# Tuning a minibinder against a thioredoxin family protein

The target is a thioredoxin family protein from Bacteroidota.

Target sequence: MNLQEYRTLFADILAKKITAAPYDQESYLNYIKLNASRMKRWTKQGLIEPTLATAIRAIEQPQKWVLITEPWCGDAANSVPYIEKMAALNPKITVEVQLRDSGSEIEHYLTNGGQSIPKLVVRDANANDLFTWGPRPAAAQALAQAQKGSDASKDEKYGEILHWYKDDKGKSIQREFLDLLS

Starting binder: QEAFDDETFGAAFFPFMPDNLFEKFAEEYEEVMEALDDGDDDDDEAEELFDEIEEEEIEFYEENPGDFQ

Predicted complex (target, then binder):
Amino acid sequence: MNLQEYRTLFADILAKKITAAPYDQESYLNYIKLNASRMKRWTKQGLIEPTLATAIRAIEQPQKWVLITEPWCGDAANSVPYIEKMAALNPKITVEVQLRDSGSEIEHYLTNGGQSIPKLVVRDANANDLFTWGPRPAAAQALAQAQKGSDASKDEKYGEILHWYKDDKGKSIQREFLDLLS
Amino acid sequence: QEAFDDETFGAAFFPFMPDNLFEKFAEEYEEVMEALDDGDDDDDEAEELFDEIEEEEIEFYEENPGDFQ
């Protein structure tokens, strides 16, 4: 699907128009609703740094951005708005969204053996992989790794990652994309 | 111990929260976003209000470990 279809799916899930699991399950619906609030925030308030915007506008050859994600994913809620904004800067970029659990390519793009999302695969006009990004900025990933050795509860770990995104405000994903484009 | 996939914010990672609290946070977030839409030129105020609501959500996770779900 494209990004507009993904946002329509997100809205349809919240309107309870989707009866397929997991989107009809209460815990998923509740977290999709909170994720919608974060998506809306970053869509309205997130800015792409001018240096990164210049680098993206300078891309001369068509690229396909394959975004593997799910509406219930908290990391995705904080990152997908920035990926969308970056792709929108250059008409040579097209985005294909794949739902992780509904026939996606995630099995070819594992993170430490896991099917972690969001995962972005950037491909050239010949469908060769140029680079990947995800599931998290490096500092957030380091925080998640440190949590494996801590006594914190799962809920406290969730809150800690959410706090990290709140403070980072999309700066780290942009820095990492600028490096990957360079 | 059950293996836990820290790499994905998924179903195995959803904190417990009562439904009325989900609705409270969702309504508060929406109120801030509606104020921003109404032509409020101060994005800094909307950012601060959103961050305050999100800090309250985070504090709930810290004070109410939901491993008892």

However plausible they look, all structures and binding effects here are computed predictions, not measurements.

## Mutant 1

Problem: The starting binder is the current lead until a mutant outranks it. Does Ala3Ser/Glu7Met/Tyr61Phe do so?

Solution: No, it ranks lower. In the binder's opening loop, Met7 gives up a salt bridge to target Arg136 and a hydrogen bond to Gln141 to lie against Lys157, while Ser3 only grazes the target. In the second helix, Phe61 lacks the hydroxyl that bonded to target Tyr31. Together, these polar losses may outweigh the gains.

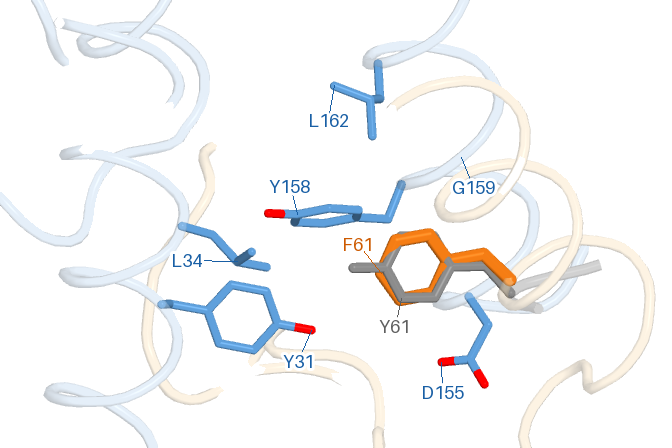
Tyr61Phe near target Tyr31 and Tyr158, with the old side chain gray, the new one orange and target residues blue. Only one of the repeated predictions is pictured each time, with dashes for its possible hydrogen bonds; the discussion ignores those that don't recur across predictions.

## Mutant 2

Problem: What does Asp5Asn/Glu57Arg do?

Solution: It is predicted to be severely damaging, leaving no reliable binding mode. Binder Asp5 had no steady partner, but Glu57, in the second helix, paired with target Arg38. Reversing that charge probably turns attraction into repulsion.

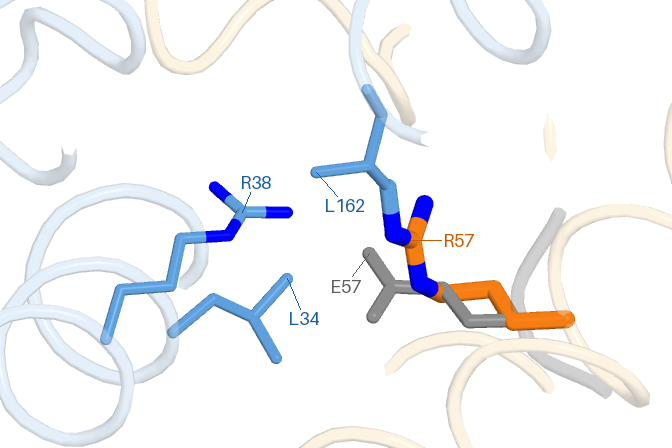
Glu57Arg beside target Leu34, Arg38 and Leu162.

## Mutant 3

Problem: How does Phe4His/Phe13Leu/Phe22His fare?

Solution: It is far less likely to bind, by the model, and its placement is uncertain. In the binder's loop, Phe4 had no lasting contact and Phe13 leaned on target Lys154. First-helix Phe22 nestled against target Asn30, Tyr31 and Leu34, a patch that may suit polar histidine poorly.

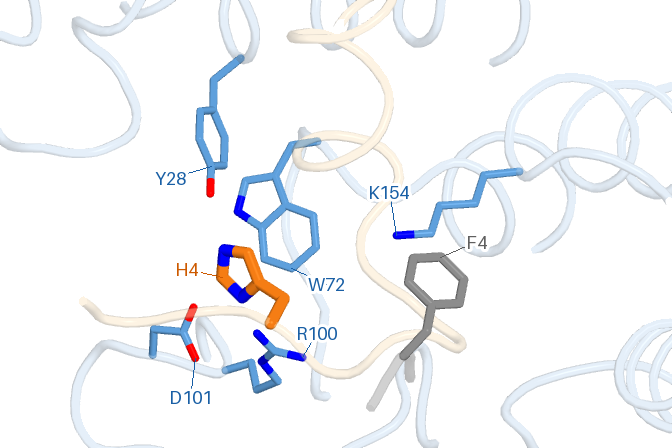
Phe4His laid onto the earlier pose, near target Tyr28, Trp72 and Arg100.

## Mutant 4

Problem: Does Phe13Asp/Ala46Gln make a difference?

Solution: It is predicted to be tolerated, without displacing the current lead. Loop residue Asp13 only brushes target Lys154, where phenylalanine packed, and second-helix position 46 still just reaches target Gln45. New loop contacts elsewhere may offset the lost packing.

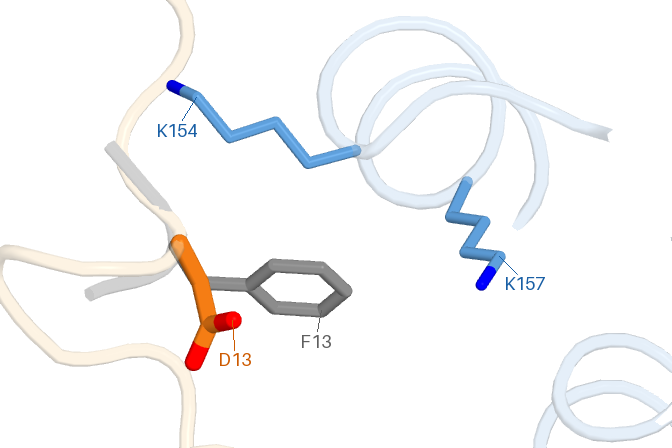
Phe13Asp beside target Lys154 and Lys157.

## Mutant 5

Problem: What follows from Phe22Tyr/Glu30Asp, both in the first helix?

Solution: The pair is expected to hurt badly, and no convincing complex emerges. Binder Glu30 had no steady contact, so suspicion falls on the added hydroxyl, which may not fit against target Asn30, Tyr31 and Leu34.

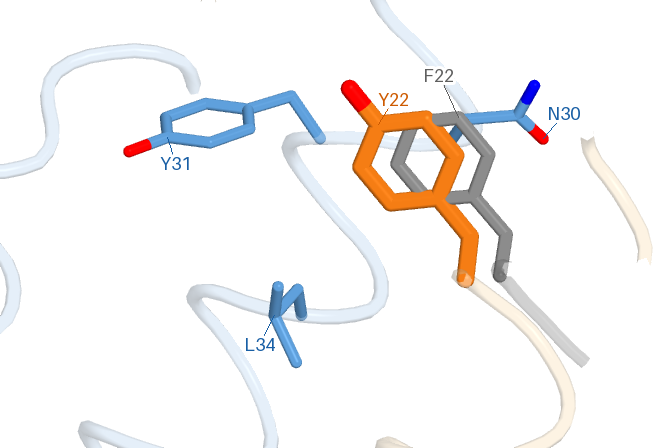
Phe22Tyr with target Asn30, Tyr31 and Leu34.

## Mutant 6

Problem: Where does Thr8Ser/Glu47Asp rank?

Solution: About level with the current lead, which stays. Loop residue Ser8 hydrogen-bonds to the backbone of target Ile117. In the second helix, Asp47 keeps the salt bridge to target Lys169 and adds one to Arg41. These extra contacts bring no evident benefit.

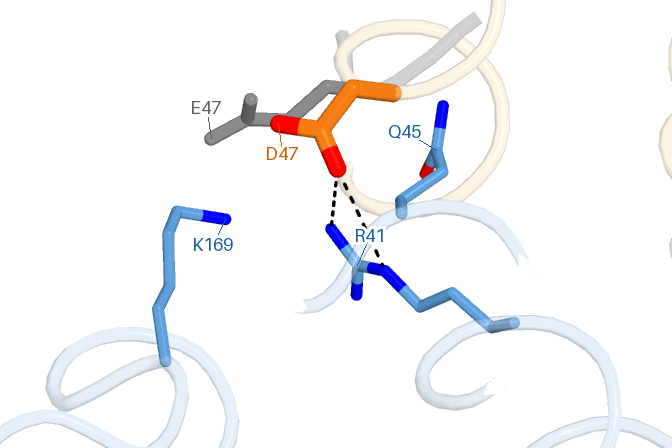
Glu47Asp among target Arg41, Gln45 and Lys169.

## Mutant 7

Problem: What is the effect of Glu47Arg/Phe50Tyr/Tyr61Ile in the second helix?

Solution: It is predicted to be neutral and is not kept. Binder Arg47 loses the bridge to target Lys169 and approaches like-charged Arg41, while binder Ile61 cannot hydrogen-bond to target Tyr31. New bonds to the target backbone, from Arg47 to Gln45 and from Tyr50 to Ser37 and Arg38, may compensate.

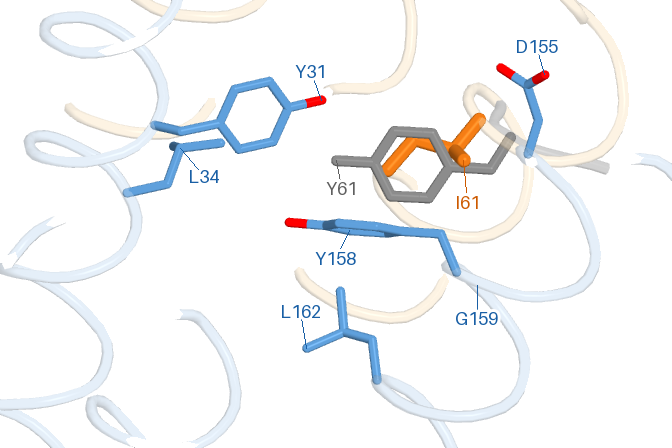
Tyr61Ile near target Tyr31, Asp155 and Tyr158.

## Mutant 8

Problem: How does Phe14Asn/Asp51Asn/Glu55Asp compare?

Solution: It ranks far lower. Loop residue Phe14 lay against target Ser27, Tyr28, Tyr31 and Trp72; asparagine leaves that aromatic patch for target Asp155, and the binder shifts. In the second helix, Asn51 trades salt bridges with target Arg41 and Lys169 for a hydrogen bond to Arg41, while Asp55 still pairs with target Lys166. Lost packing and lost charge could both contribute.

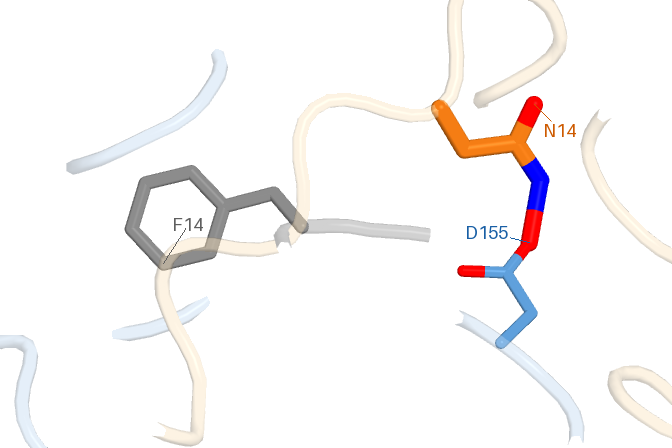
Phe14Asn near target Asp155, with the old binder laid onto the new pose.

## Mutant 9

Problem: What happens with Phe14Leu/Met33Phe?

Solution: It is predicted to be advantageous and becomes the current lead. Binder Leu14 keeps hydrophobic contact with target Tyr28 and Tyr31, while binder Ala11 takes over at Trp72. In the first helix, Phe33 extends methionine's contacts with target Lys40 and Arg41 to Ser37 and Lys44. Its broad ring may cover the carbon stems of the basic side chains better, though neither substitution is tested alone.

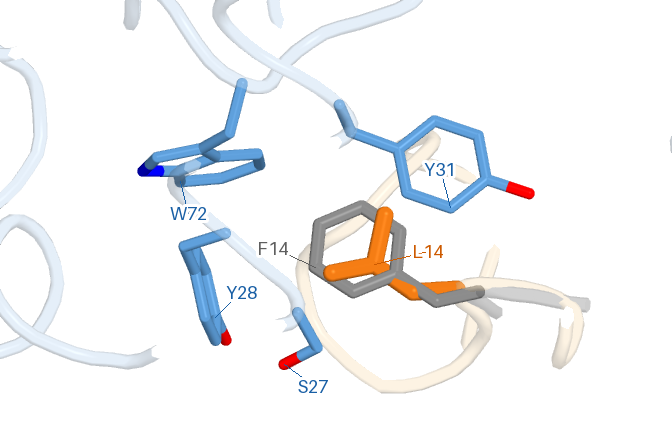
Phe14Leu with target Ser27, Tyr28, Tyr31 and Trp72.

## Mutant 10

Problem: Does Ala11Gly/Phe33Met change the ranking?

Solution: Yes, it ranks lower. Lacking alanine's methyl, binder Gly11 hardly reaches target Trp72, and binder Met33 covers only target Lys40 and Arg41. Thinner packing at either site could be responsible.

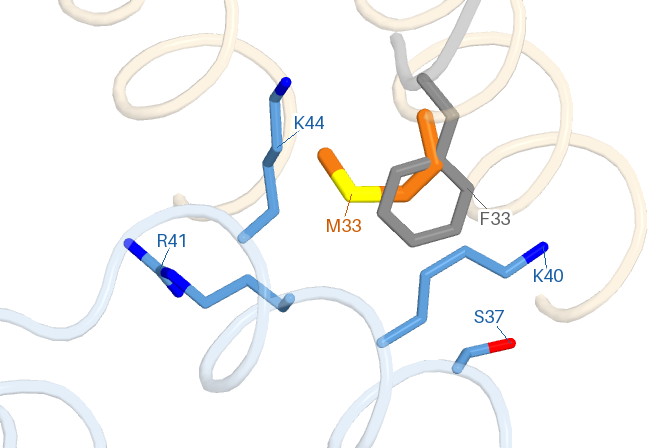
Phe33Met beside target Ser37, Lys40, Arg41 and Lys44.

## Mutant 11

Problem: What comes of Asp6Phe/Glu47Asp?

Solution: It is predicted to be tolerated, and the current lead stands. Binder Asp47 forms salt bridges with target Arg41 and Lys169. In the loop, Phe6 settles against target Tyr158 as binder Phe9 leaves it, perhaps an even exchange.

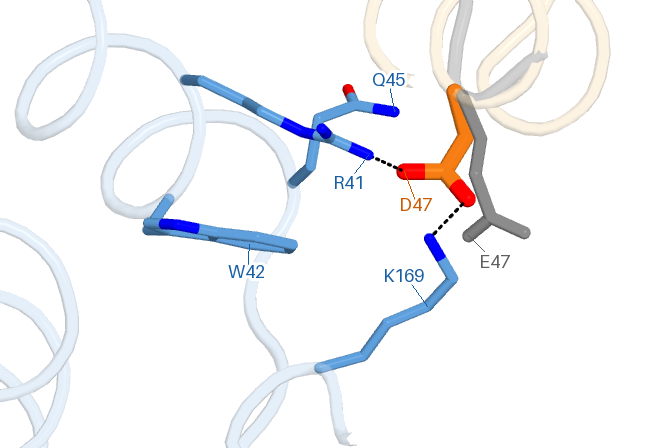
Glu47Asp near target Arg41, Gln45 and Lys169.

## Mutant 12

Problem: How does the binder take Tyr29Arg/Asp67Gly?

Solution: By the model it is much less likely to bind, with no dependable placement. First-helix Tyr29 rested on target Ser37, and an arginine there may be repelled by nearby target Arg38. Asp67, in the binder's tail, made only glancing contact.

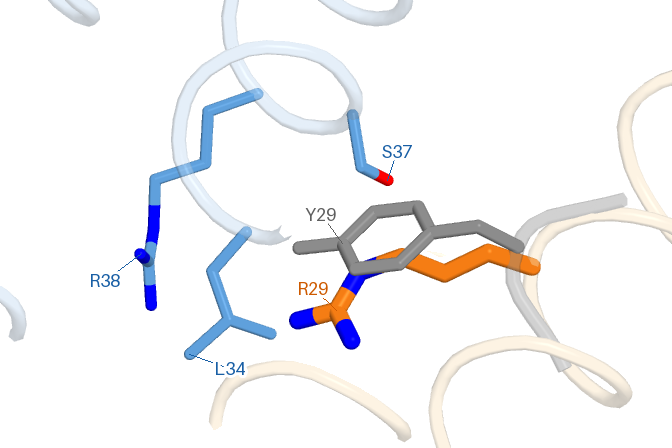
Tyr29Arg with target Leu34, Ser37 and Arg38.

## Mutant 13

Problem: Where does Gly10Met/Phe22Asn/Phe50Glu land?

Solution: Far below the current lead, without a credible complex. Binder Gly10 bonded through its backbone to target Tyr28, Phe22 covered the patch around target Leu34, and Phe50 lay on target Arg41 and Gln45. Removing an aromatic ring from each helix plausibly costs too much packing.

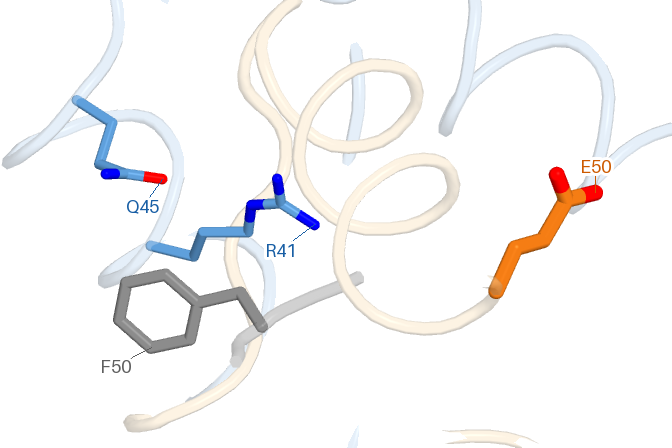
Phe50Glu laid onto the earlier pose, beside target Arg41 and Gln45.

## Mutant 14

Problem: What does Asp19Val/Phe33Tyr/Asp37Glu do in the first helix?

Solution: It is expected to hurt greatly, leaving the binding mode unresolved. Valine cannot keep Asp19's hydrogen bond to target Asn30. The other substitutions enlarge side chains that met target Lys44 and might crowd it, but the contacts single out no cause.

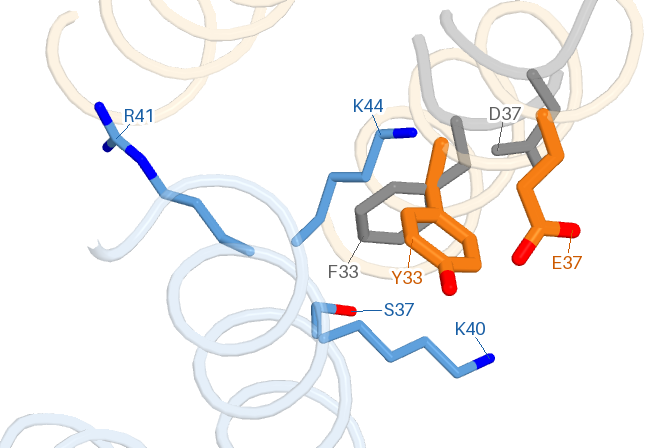
Phe33Tyr/Asp37Glu near target Lys40, Arg41 and Lys44.

## Mutant 15

Problem: And Glu55Leu/Glu57Asn in the second helix?

Solution: This pair is predicted to be very damaging, and the binder finds no clear position. The glutamates formed salt bridges with target Lys166 and Arg38, respectively, so neutralizing them probably removes needed attraction to this basic surface.

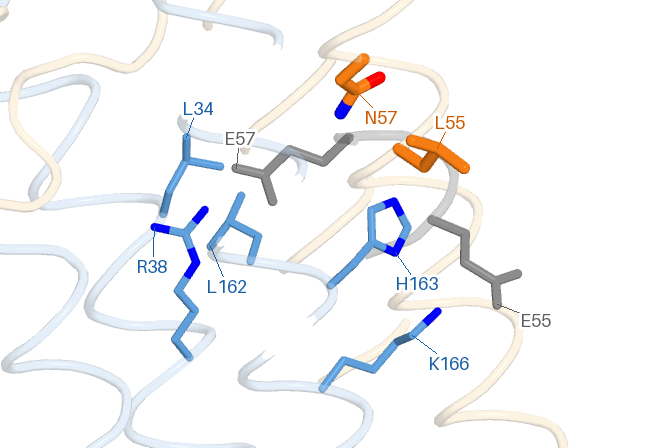
Glu55Leu/Glu57Asn with target Arg38, Leu162 and Lys166.

## Mutant 16

Problem: How does Thr8Ala/Phe33His perform?

Solution: It is expected to hurt. Loop residue Ala8 loses threonine's packing against target Trp72 and Ile117 and its bond to the Ile117 backbone. Binder His33 gains hydrogen bonds to target Ser37 and Lys44, but these may not repay the loop's losses and a less hydrophobic ring.

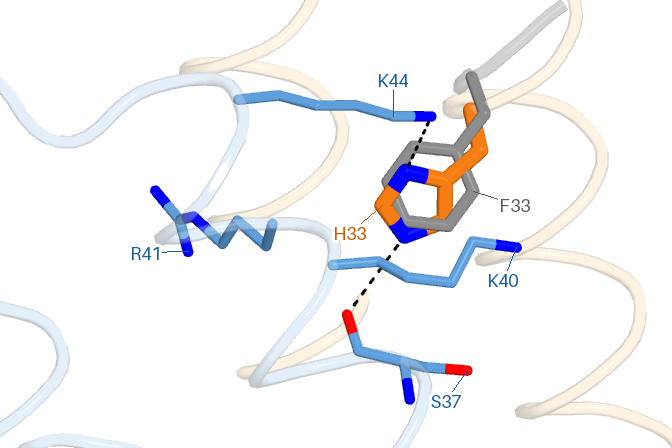
Phe33His among target Ser37, Lys40, Arg41 and Lys44.

## Mutant 17

Problem: What results from Glu2Ser/Phe9Asn/Ala26Thr?

Solution: It ranks higher and becomes the current lead. First-helix Thr26 reaches target Leu34 as well as Lys33, while binder Ser2 only skims the surface. Binder Asn9 gives up packing against target Asp75, Tyr158 and Ile161, and the pose shifts: binder Phe4, Gly10 and Ala12 now meet target Tyr158, Arg100 and Trp72, respectively. The rearranged loop may fit better, but no single substitution can be credited.

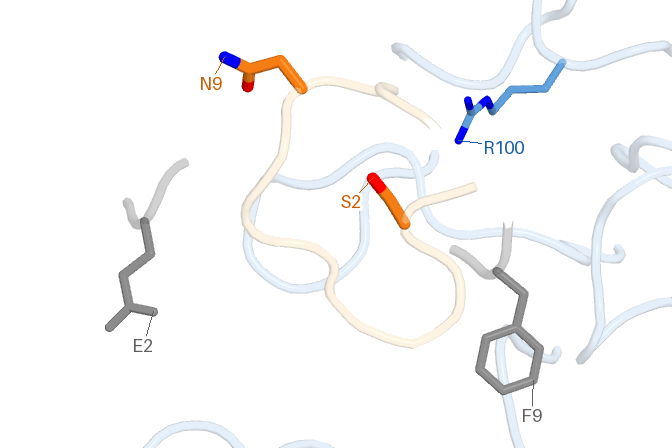
Glu2Ser/Phe9Asn with target Arg100, the old binder laid onto the new pose.

## Mutant 18

Problem: What is the effect of Leu14Arg/Met17Tyr/Ala46His?

Solution: The model makes it far less likely to bind and offers no trustworthy complex. Binder Met17 and Ala46 had only marginal contacts, whereas Leu14 sat against target Tyr28 and Tyr31. Putting a charge into that hydrophobic contact is a plausible cause.

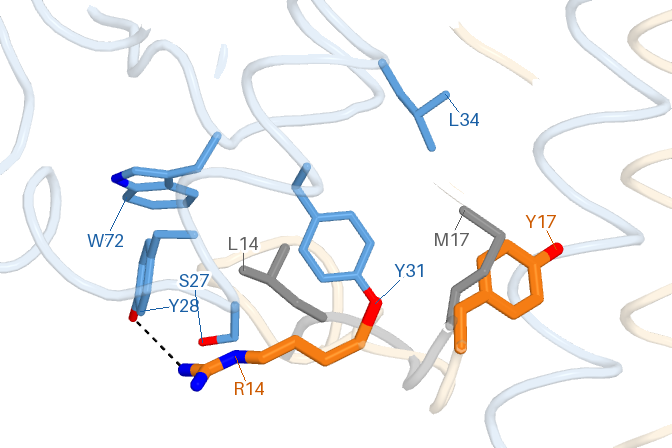
Leu14Arg/Met17Tyr near target Tyr28, Tyr31 and Leu34.

## What this target wants

The best design carries Glu2Ser/Phe9Asn/Phe14Leu/Ala26Thr/Met33Phe. It ranks far above the start, and its interface is predicted with confidence.

Final binder: QSAFDDETNGAAFLPFMPDNLFEKFTEEYEEVFEALDDGDDDDDEAEELFDEIEEEEIEFYEENPGDFQ

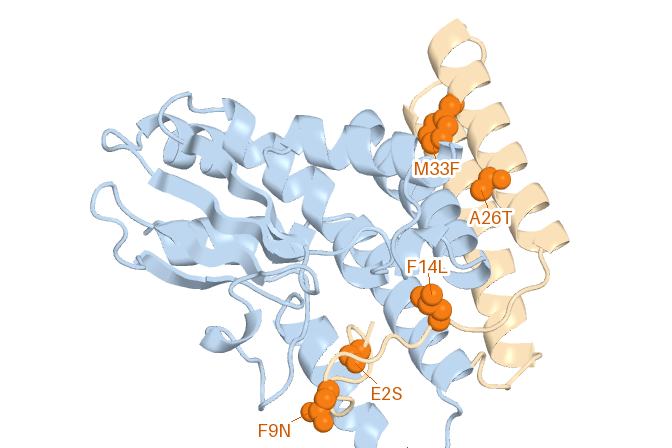
The final complex, with the target pale blue, the binder pale orange and side chains that differ from the start as orange spheres.

The predictions favor an acidic second helix, with binder Asp51, Glu54, Glu55 and Glu57 facing target Arg38, Arg41, Lys166 and Lys169. They also favor hydrophobic anchors: leucine or phenylalanine at binder position 14 against target Tyr28 and Tyr31, phenylalanine at 22 against target Tyr31 and Leu34, and phenylalanine at 33 across target Lys40, Arg41 and Lys44. An aromatic ring at binder position 50 appears to suit target Arg41, while binder positions 13 and 47 look more forgiving.

Because substitutions always come in groups, each preference is an inference. With that caution, the predictions argue against removing negative charge at binder positions 51, 55 and 57, placing arginine at 29, or making the anchors at 14, 22 and 33 more polar.